A lone methionine stands out among the mostly charged and polar residues of the site considered here, on an Lrp/AsnC family transcriptional regulator from Candidatus Bathyarchaeota archaeon. The binder is a nanobody of 114 residues. All structures and effects on binding are computed rather than measured.

Target sequence: MPILDEVDAKIINILKKDSRTPFTEIASTLGVSDSTIHVRLKKLKDDGILRGYTLDINEELMGKKIHGLAMINVNLGHLDEVVSALMRKESVIRIYETHGANDLIALINARDLDELREVLIEIRKTENIASTALTTILKIWK

Starting nanobody: QVQLVESGGGLVQVGGSLRLSCVVSGSVSDIQLAGWYRQAPGKRREMVADILSSGKTFYAGSVKGRFTISRDNAKKTSYLQMNNVKPEDTGVYYCRLISYRSYWGQGTQVTVSS

Here is the predicted structure of the unmutated complex.
């Protein structure tokens, strides 16, 4: 298990606020050399702690204005088969395996209600799904 | 950065065999699914085979029994063994990885000739 020290944690916190922060600024803020920042970032990447960089995009402004949660139960022994099928669907952006009332919860982004309906139909057609229930997300507060 | 590089494509005769490889370069953790897709001219890209992190495999009906997907975690490589190939197997084959995000290779051409 990789061990983070105080410098590693501070680097991560700075980059979480703005991943484009120049290394020279990070080094200056932490009172360390530029080379220390380079070495620590390489360690964080090699250890798998820092998986990569991505964009946080307002999907609503990109035209994907509808969000849904599909609560899914699968036939016994077929969880991996259903997960594989759901992973192939571009509109399914997250899949949670849960304990309790549902086996899976899938987060869906769609442009409109017609697309959301189409995605739900495709999910229901997936072999070995025992039941689905869709909840439309009205607003994301955080 | 993560890159997927396919190799092993080319010309193969009907009934023959071909093995495709997909090597992952760069740091990637938590690979949940590795897969192969193909696209014939004028057609949509279709799933050929998937292998989950559990080792379970899934195949398109058109290739089941003829193709085998596998992986070597030590070499960060996935393989598609194509046996008893048919003309309809012709197309560009793409490898795919799903982890935190989805990655695609650039594709390798497979051409099945009589």
């Amino acid at each position: 298990m990789p061990i983070l020290d105080e410098v590693d944690a501070k680097i991560i916190n700075i980059l979480k606020k703005d991943s484009r922060t120049p290394f020279t600024e990070i080094a200056s803020t932490l009172g360390v050399s530029d080379s220390t920042i380079h070495v620590r970032l390489k360690k964080l990447k090699d250890d798998g702690i820092l998986r990569g960089y991505t964009l946080d995009i307002n999907e609503e402004l990109m035209g994907k204005k509808i969000h849904g949660l599909a609560m899914i139960n699968v036939n016994l022994g077929h969880l991996d088969e259903v997960v594989s099928a759901l992973m192939r669907k571009e509109s399914v952006i997250r899949i949670y395996e849960t304990h309790g009332a549902n086996d899976l919860i899938a987060l869906i982004n769609a442009r409109d209600l017609d697309e959301l309906r189409e995605v739900l139909i495709e999910i229901r057609k997936t072999e070995n799904i025992a039941s689905t229930a869709l909840t439309t997300i009205l607003k994301i507060w955080k | 950065q993560v890159q997927l590089v396919e190799s092993g494509g080319g010309l193969v005769q009907v009934g023959g065999s071909l093995r495709l490889s997909c090597v992952v370069s760069g740091s990637v953790s938590d690979i949940q699914l590795a897969g192969w897709y193909r696209q014939a001219p004028g057609k949509r890209r279709e799933m050929v085979a998937d292998i989950l992190s559990s080792g379970k495999t899934f195949y398109a009906g058109s290739v089941k029994g003829r193709f085998t997907i596998s992986r070597d975690n030590a070499k960060k490589t996935s393989y598609l063994q194509m046996n008893n190939v048919k003309p309809e197997d012709t197309g560009v084959y793409y490898c795919r990885l799903i982890s935190y995000r989805s990655y695609w290779g650039q594709g390798t051409q497979v051409t099945v000739s009589s």

Numbering is sequential along each chain and follows no antibody scheme. The methionine, Met87, shares a target helix with Ser84 and Arg88. Initially, the binder's Gln32, Leu33 and Ile98 gather around Met87, while its Tyr37, Met47 and Asp50 meet Arg88, and its Asp30 and Tyr100 reach Arg51 in a target loop. Each step mutates the best design so far, called the template, and is compared with it.

## Step 1: Q32R/D50T/I98V

The Q32R/D50T/I98V variant is predicted to bind better than the starting design and becomes the template. In CDR2, Asp50 forms a salt bridge with target Arg88 and a hydrogen bond with Ser84, whereas Thr50 simply rests against Arg88. Arg32 in CDR1 keeps the glutamine's contact with target Met87, which the shorter Val98 in CDR3 only grazes.

The pose also shifts. Binder Leu33 now meets target Arg88, Tyr37 hydrogen-bonds to that arginine's backbone, and Arg44 reaches target Glu115. The binder loses the Asp30 salt bridge to Arg51, along with the packing of Met47 against Arg88 and of Leu52 against target Asp80. The new fit may outweigh the lost charge pairs, but no single mutation can be credited.

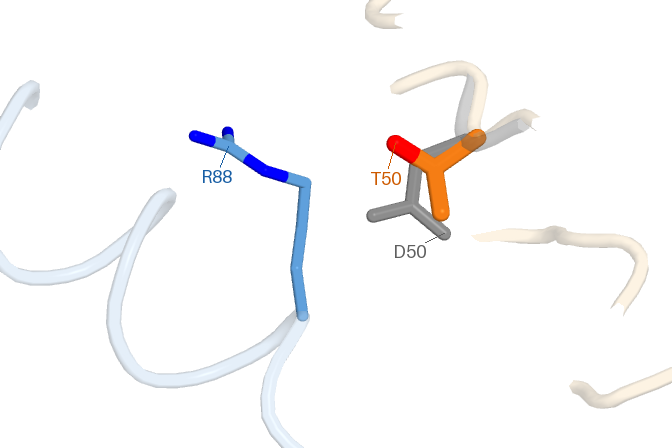
D50T beside target Arg88, with the old binder laid onto the new pose, the old side chain in gray, the new one in orange and the target in blue. Throughout, dashed lines are the polar contacts of just the one model drawn; the discussion ignores those that don't recur across predictions.

## Step 2: S54R

Within the binder, S54R leaves the predicted affinity about the same, and the template is retained. Neither serine nor arginine at this CDR2 position makes a steady contact with the target, which probably explains why the added length and charge matter so little.

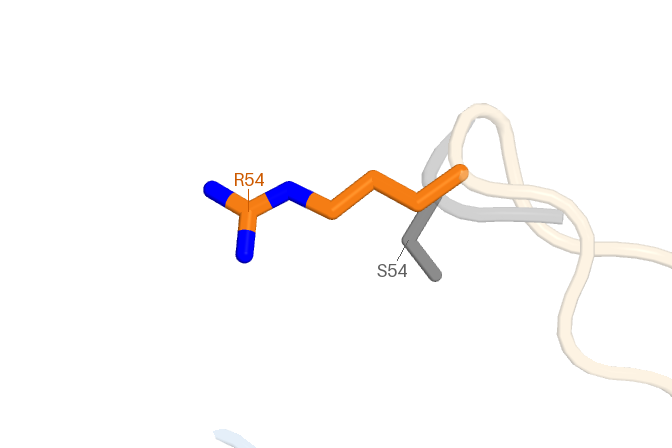
S54R, with no target residue near enough to be drawn.

## Step 3: L33I/R96Y/Y100W

If the binder is given L33I/R96Y/Y100W, it is expected to bind far worse. In the template, Leu33 lies against target Met87 and Arg88, Arg96 of CDR3 hydrogen-bonds to the Met87 backbone, and Tyr100 rests on target Arg51. The variant cannot be placed reliably on the target, so its contacts are unknown. Tyrosine may be unable to reproduce the arginine's backbone bond, although either accompanying change of shape could also be responsible.

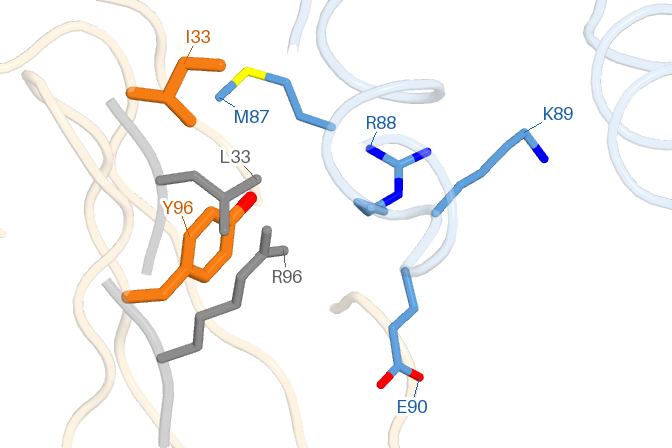
L33I and R96Y with target Met87, Arg88, Lys89 and Glu90.

## Step 4: R32F/Y100H/Y103F

Should the binder carry R32F/Y100H/Y103F, its predicted affinity falls sharply. The template sets Arg32 against target Met87 and Tyr100 against target Arg51, which Tyr103 of CDR3 also brushes. Phenylalanine is ordinarily a reasonable partner for methionine, yet this combination yields no dependable pose. A rigid ring at position 32 or a smaller one at position 100 may fit poorly.

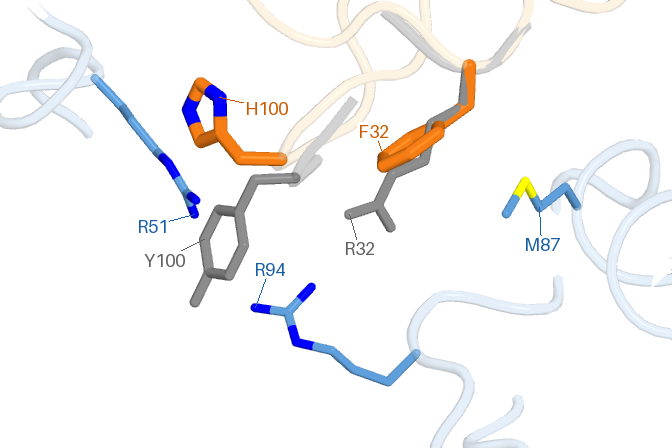
Y100H and R32F, laid onto the template's pose, with target Arg51, Met87 and Arg94.

## Step 5: S27Y/L52R/F58W

Against the template, the S27Y/L52R/F58W variant is predicted to bind far worse. Before mutation, Ser27 in CDR1 lightly touches target Lys45 and Asp46, while Leu52 and Phe58 in CDR2 contact target Ser84 and Arg88, respectively. All three replacements are larger, and no convincing complex emerges. Crowding is a possible cause, as is a new positive charge near Arg88.

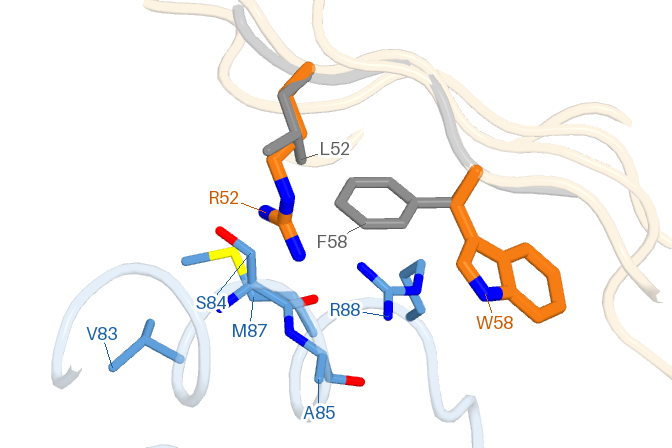
L52R and F58W, laid onto the template's pose, near target Ser84, Met87 and Arg88.

## Step 6: S27F/T50R/Y100P

The S27F/T50R/Y100P mutations greatly decrease the binder's computed affinity and leave its placement uncertain. Thr50 lies against target Arg88, so an arginine there could bring both bulk and repulsion. Proline removes the ring that binder Tyr100 presents to target Arg51, and phenylalanine replaces a small polar residue beside target Lys45 and Asp46. Any of these could contribute.

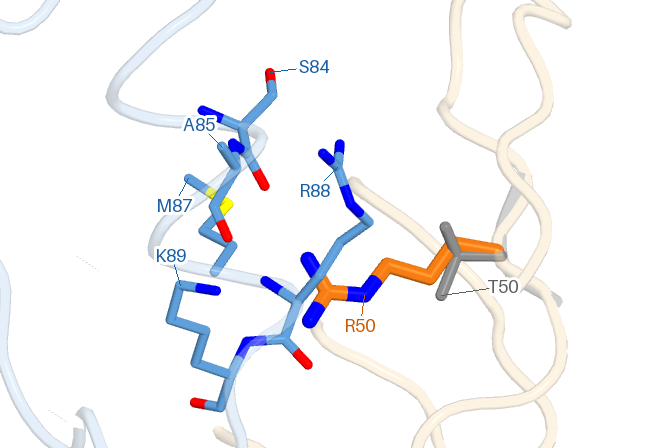
T50R, laid onto the template's pose, near target Ser84, Met87, Arg88 and Lys89.

## Step 7: L52P

Given L52P, the binder is expected to bind better, and this variant becomes the template. Leu52 packs against target Ser84, which proline only skims. Elsewhere, binder Val98 closes onto target Met87, while Leu33 loses its contact with target Arg88. Since the mutation is made alone, the gain belongs to it. Proline's compact ring restricts the backbone and may let CDR2 sit in a way that improves packing around Met87.

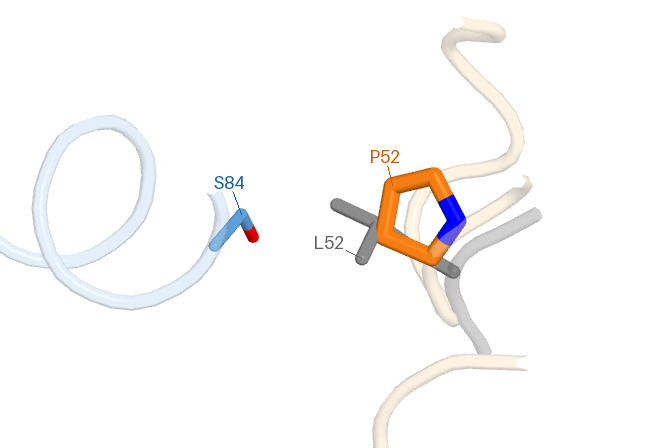
L52P beside target Ser84.

## Step 8: L33W

Should the binder carry L33W, its affinity is predicted to drop steeply. Leu33 lies against target Met87, a natural pairing of nonpolar side chains, whereas the tryptophan variant has no reliable binding geometry. The indole is also hydrophobic, so the likely difficulty is its size or shape in the space beside the helix.

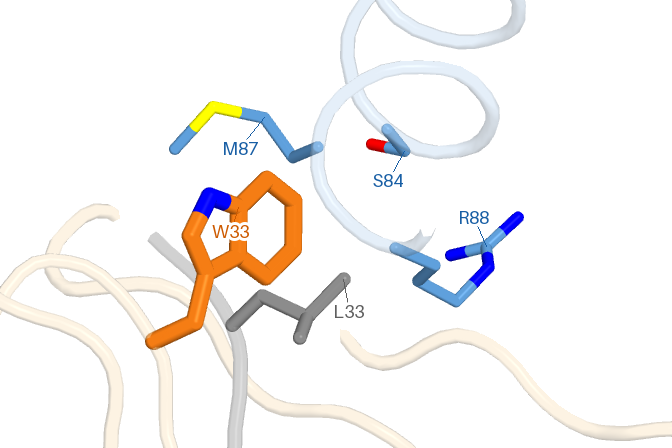
L33W with target Ser84, Met87 and Arg88.

## Step 9: R32N/L33Y/P52E

The computed binding of the R32N/L33Y/P52E variant is far worse than the template's. Both CDR1 residues that contact target Met87 are replaced, as is the proline near target Ser84, and the new contacts cannot be established. Tyrosine at position 33 may share the difficulty of tryptophan, although the shorter Asn32 and the loss of the favorable proline are also plausible causes.

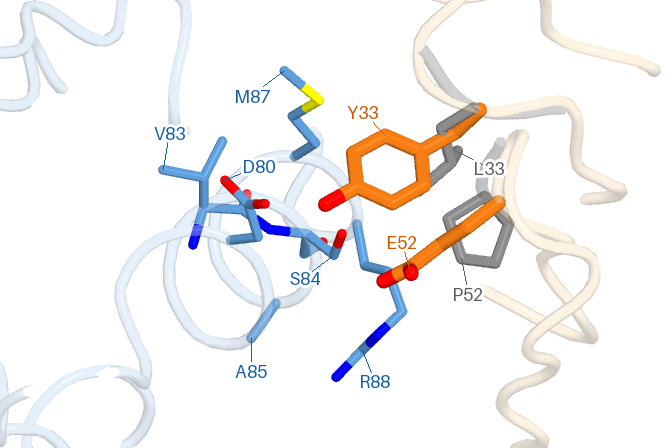
L33Y and P52E, laid onto the template's pose, near target Asp80, Ser84, Met87 and Arg88.

## Step 10: F58H/V98N

Within the binder, F58H/V98N greatly lowers the predicted affinity. His58 still lies against target Arg88, as phenylalanine does, but Asn98 keeps only a marginal contact with target Met87, where valine packs. A polar amide is a poor match for methionine, and histidine offers arginine a smaller aromatic face. Either could account for the loss.

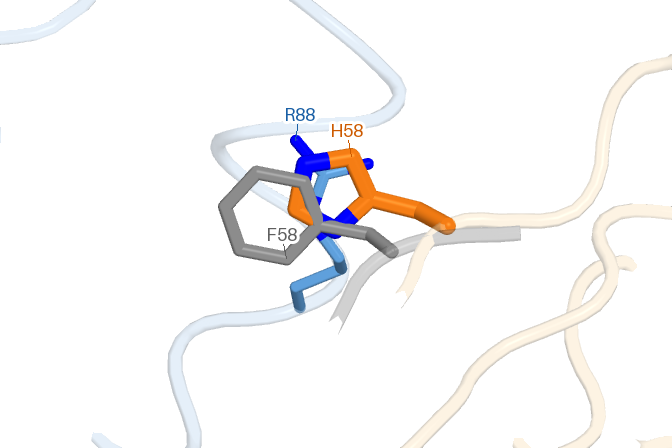
F58H beside target Arg88.

## Step 11: T50D/Y100K/R101Y

If the binder receives T50D/Y100K/R101Y, it is expected to bind far worse. In the template, Thr50 contacts target Arg88 and Tyr100 contacts target Arg51, while Arg101 in CDR3 has no stable partner. The variant gives no trustworthy pose, so there is no evidence that restoring Asp50 restores its salt bridge. Lysine at position 100 may be unfavorable because it exchanges a ring for a positive charge beside Arg51.

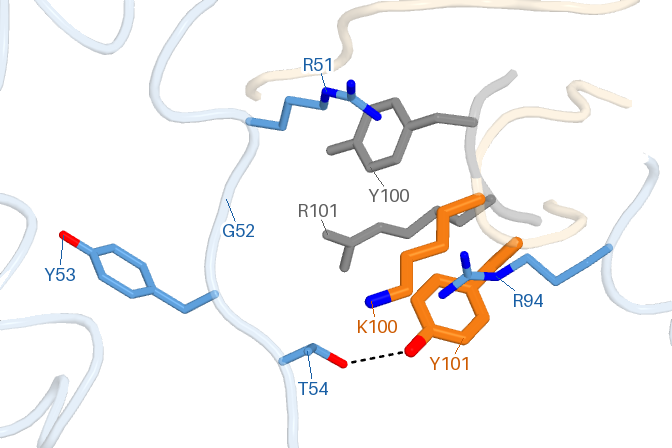
Y100K and R101Y near target Arg51, Tyr53 and Arg94.

## Step 12: L33A

With L33A alone, the binder's modelled affinity falls sharply. Alanine lacks the branched end with which leucine can cover target Met87, and the variant cannot be positioned with confidence. Together with step 8, this suggests a narrow size requirement, since both a much smaller and a much larger side chain are costly.

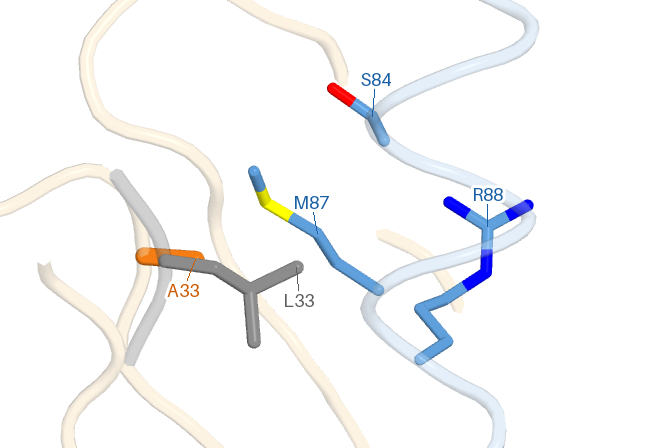
L33A, laid onto the template's pose, with target Ser84, Met87 and Arg88.

## Step 13: F58M/V98I

Compared with the template, the F58M/V98I variant is predicted to bind far worse. Met58 keeps the contact with target Arg88, and Ile98 keeps that with target Met87, so the contacts do not explain the result. The loss of an aromatic face or the extra bulk of isoleucine may matter, but the two are not separated.

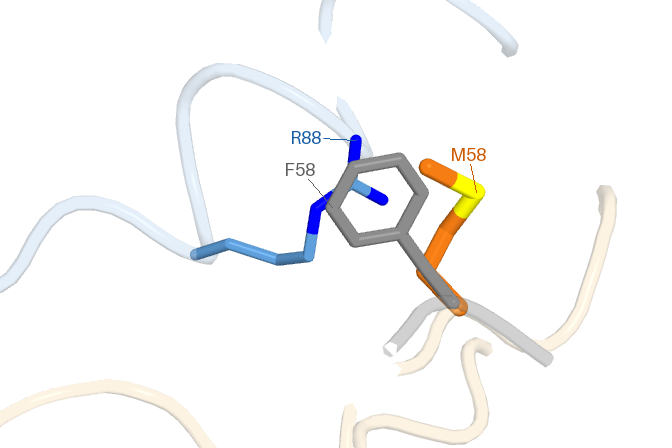
F58M beside target Arg88.

## Step 14: L33A/Y100H

The L33A/Y100H pair strongly reduces the binder's predicted affinity. It shrinks the side chains that meet target Met87 and Arg51, and no well-defined complex results. Because L33A alone causes a large loss, this step says little about histidine at position 100.

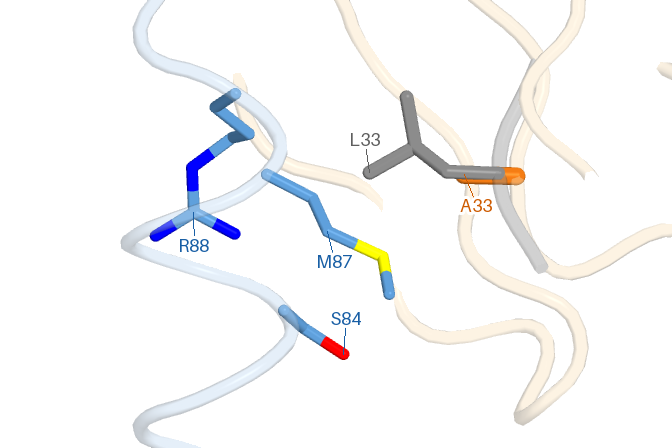
L33A from the double variant, laid onto the template's pose, with target Ser84, Met87 and Arg88.

## Step 15: F58W/R101N

If the binder is given F58W/R101N, it is expected to bind better, and both mutations enter the template. Trp58 preserves the packing against target Arg88 with a broader ring. Asn101 forms a hydrogen bond with target Arg94, where Arg101 has no steady contact and would present a like charge. Elsewhere, binder Ser27 gains a hydrogen bond to target Asp46, Met47 returns to Arg88, and Arg96 bonds to the Arg88 backbone.

Both mutations are chemically plausible contributors, and neither is isolated. The presence of F58W in step 5 shows that a mutation from an unfavorable combination can still belong to a favorable one.

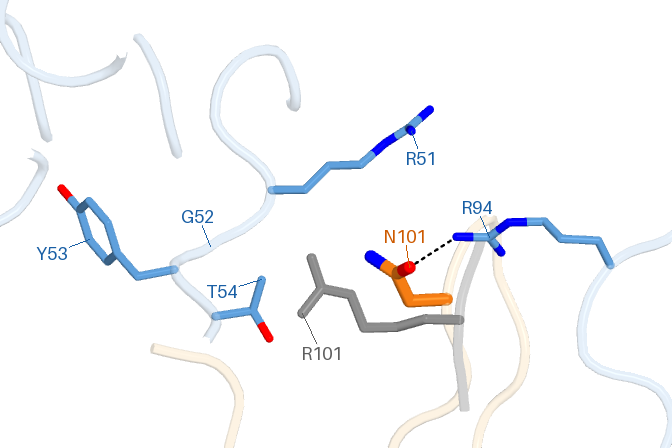
R101N near target Arg51, Tyr53 and Arg94.

## Step 16: R32M/N101L

Should the binder carry R32M/N101L, its affinity is predicted to fall greatly, so the template stands. The variant lacks a reliable pose. Leucine's side chain cannot make the hydrogen bond from Asn101 to target Arg94, though earlier templates hold their pose without that bond. A poor fit of leucine itself, or the replacement of binder Arg32 against target Met87, may therefore also contribute.

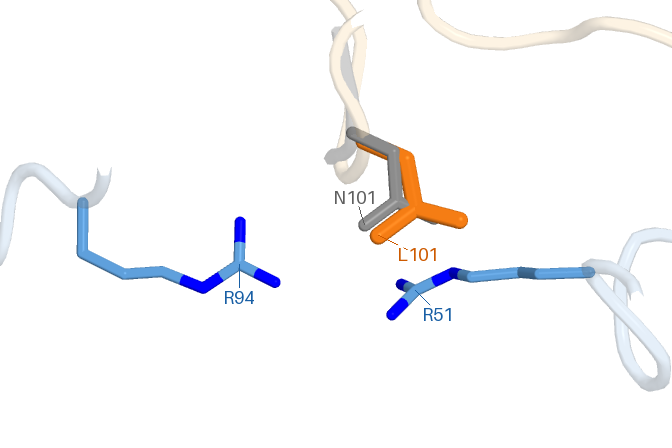
N101L, laid onto the template's pose, with target Arg51 and Arg94.

## The resulting design

The best design is that of step 15, which carries Q32R/D50T/L52P/F58W/I98V/R101N. It is predicted to bind far better than the starting nanobody, and its interface is modelled with confidence.

Final sequence: QVQLVESGGGLVQVGGSLRLSCVVSGSVSDIRLAGWYRQAPGKRREMVATIPSSGKTWYAGSVKGRFTISRDNAKKTSYLQMNNVKPEDTGVYYCRLVSYNSYWGQGTQVTVSS

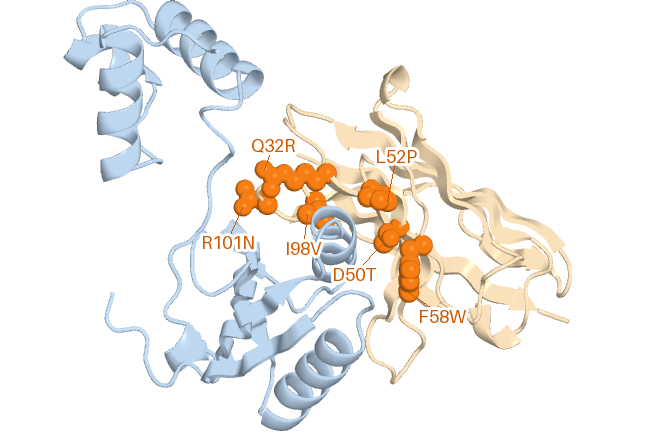
The whole final complex, with the target in pale blue, the binder in pale orange and the side chains that differ from the start as orange spheres.

The predictions favor a binder that encloses target Met87 and Arg88. Around Met87, they favor Arg32 together with the modestly sized aliphatic side chains of Leu33 and Val98, the evidence being most direct for Leu33. Against Arg88, they favor a small neutral Thr50 and a broad aromatic Trp58, supported by Met47, with Tyr37 and Arg96 bonding to the target backbone. A salt bridge to Arg88 appears unnecessary. Beside target Ser84, proline is preferred to leucine at binder position 52.

Toward the edges, the favored design lays the ring of Tyr100 against target Arg51 and Arg94, and uses the neutral polar Asn101 and Ser27 to hydrogen-bond with Arg94 and Asp46. Its framework also takes part: Arg45 forms a salt bridge with target Glu90, against which Trp104 packs, and Arg44 pairs with target Glu118 despite lying near the like charge of Arg111.

The clearest changes to avoid are a much larger or much smaller side chain at binder position 33. The predictions also disfavor replacing Arg32 or Tyr100, placing arginine at position 50 or 52, and exchanging Val98 together with the ring at position 58, although these cautions rest only on combined mutations.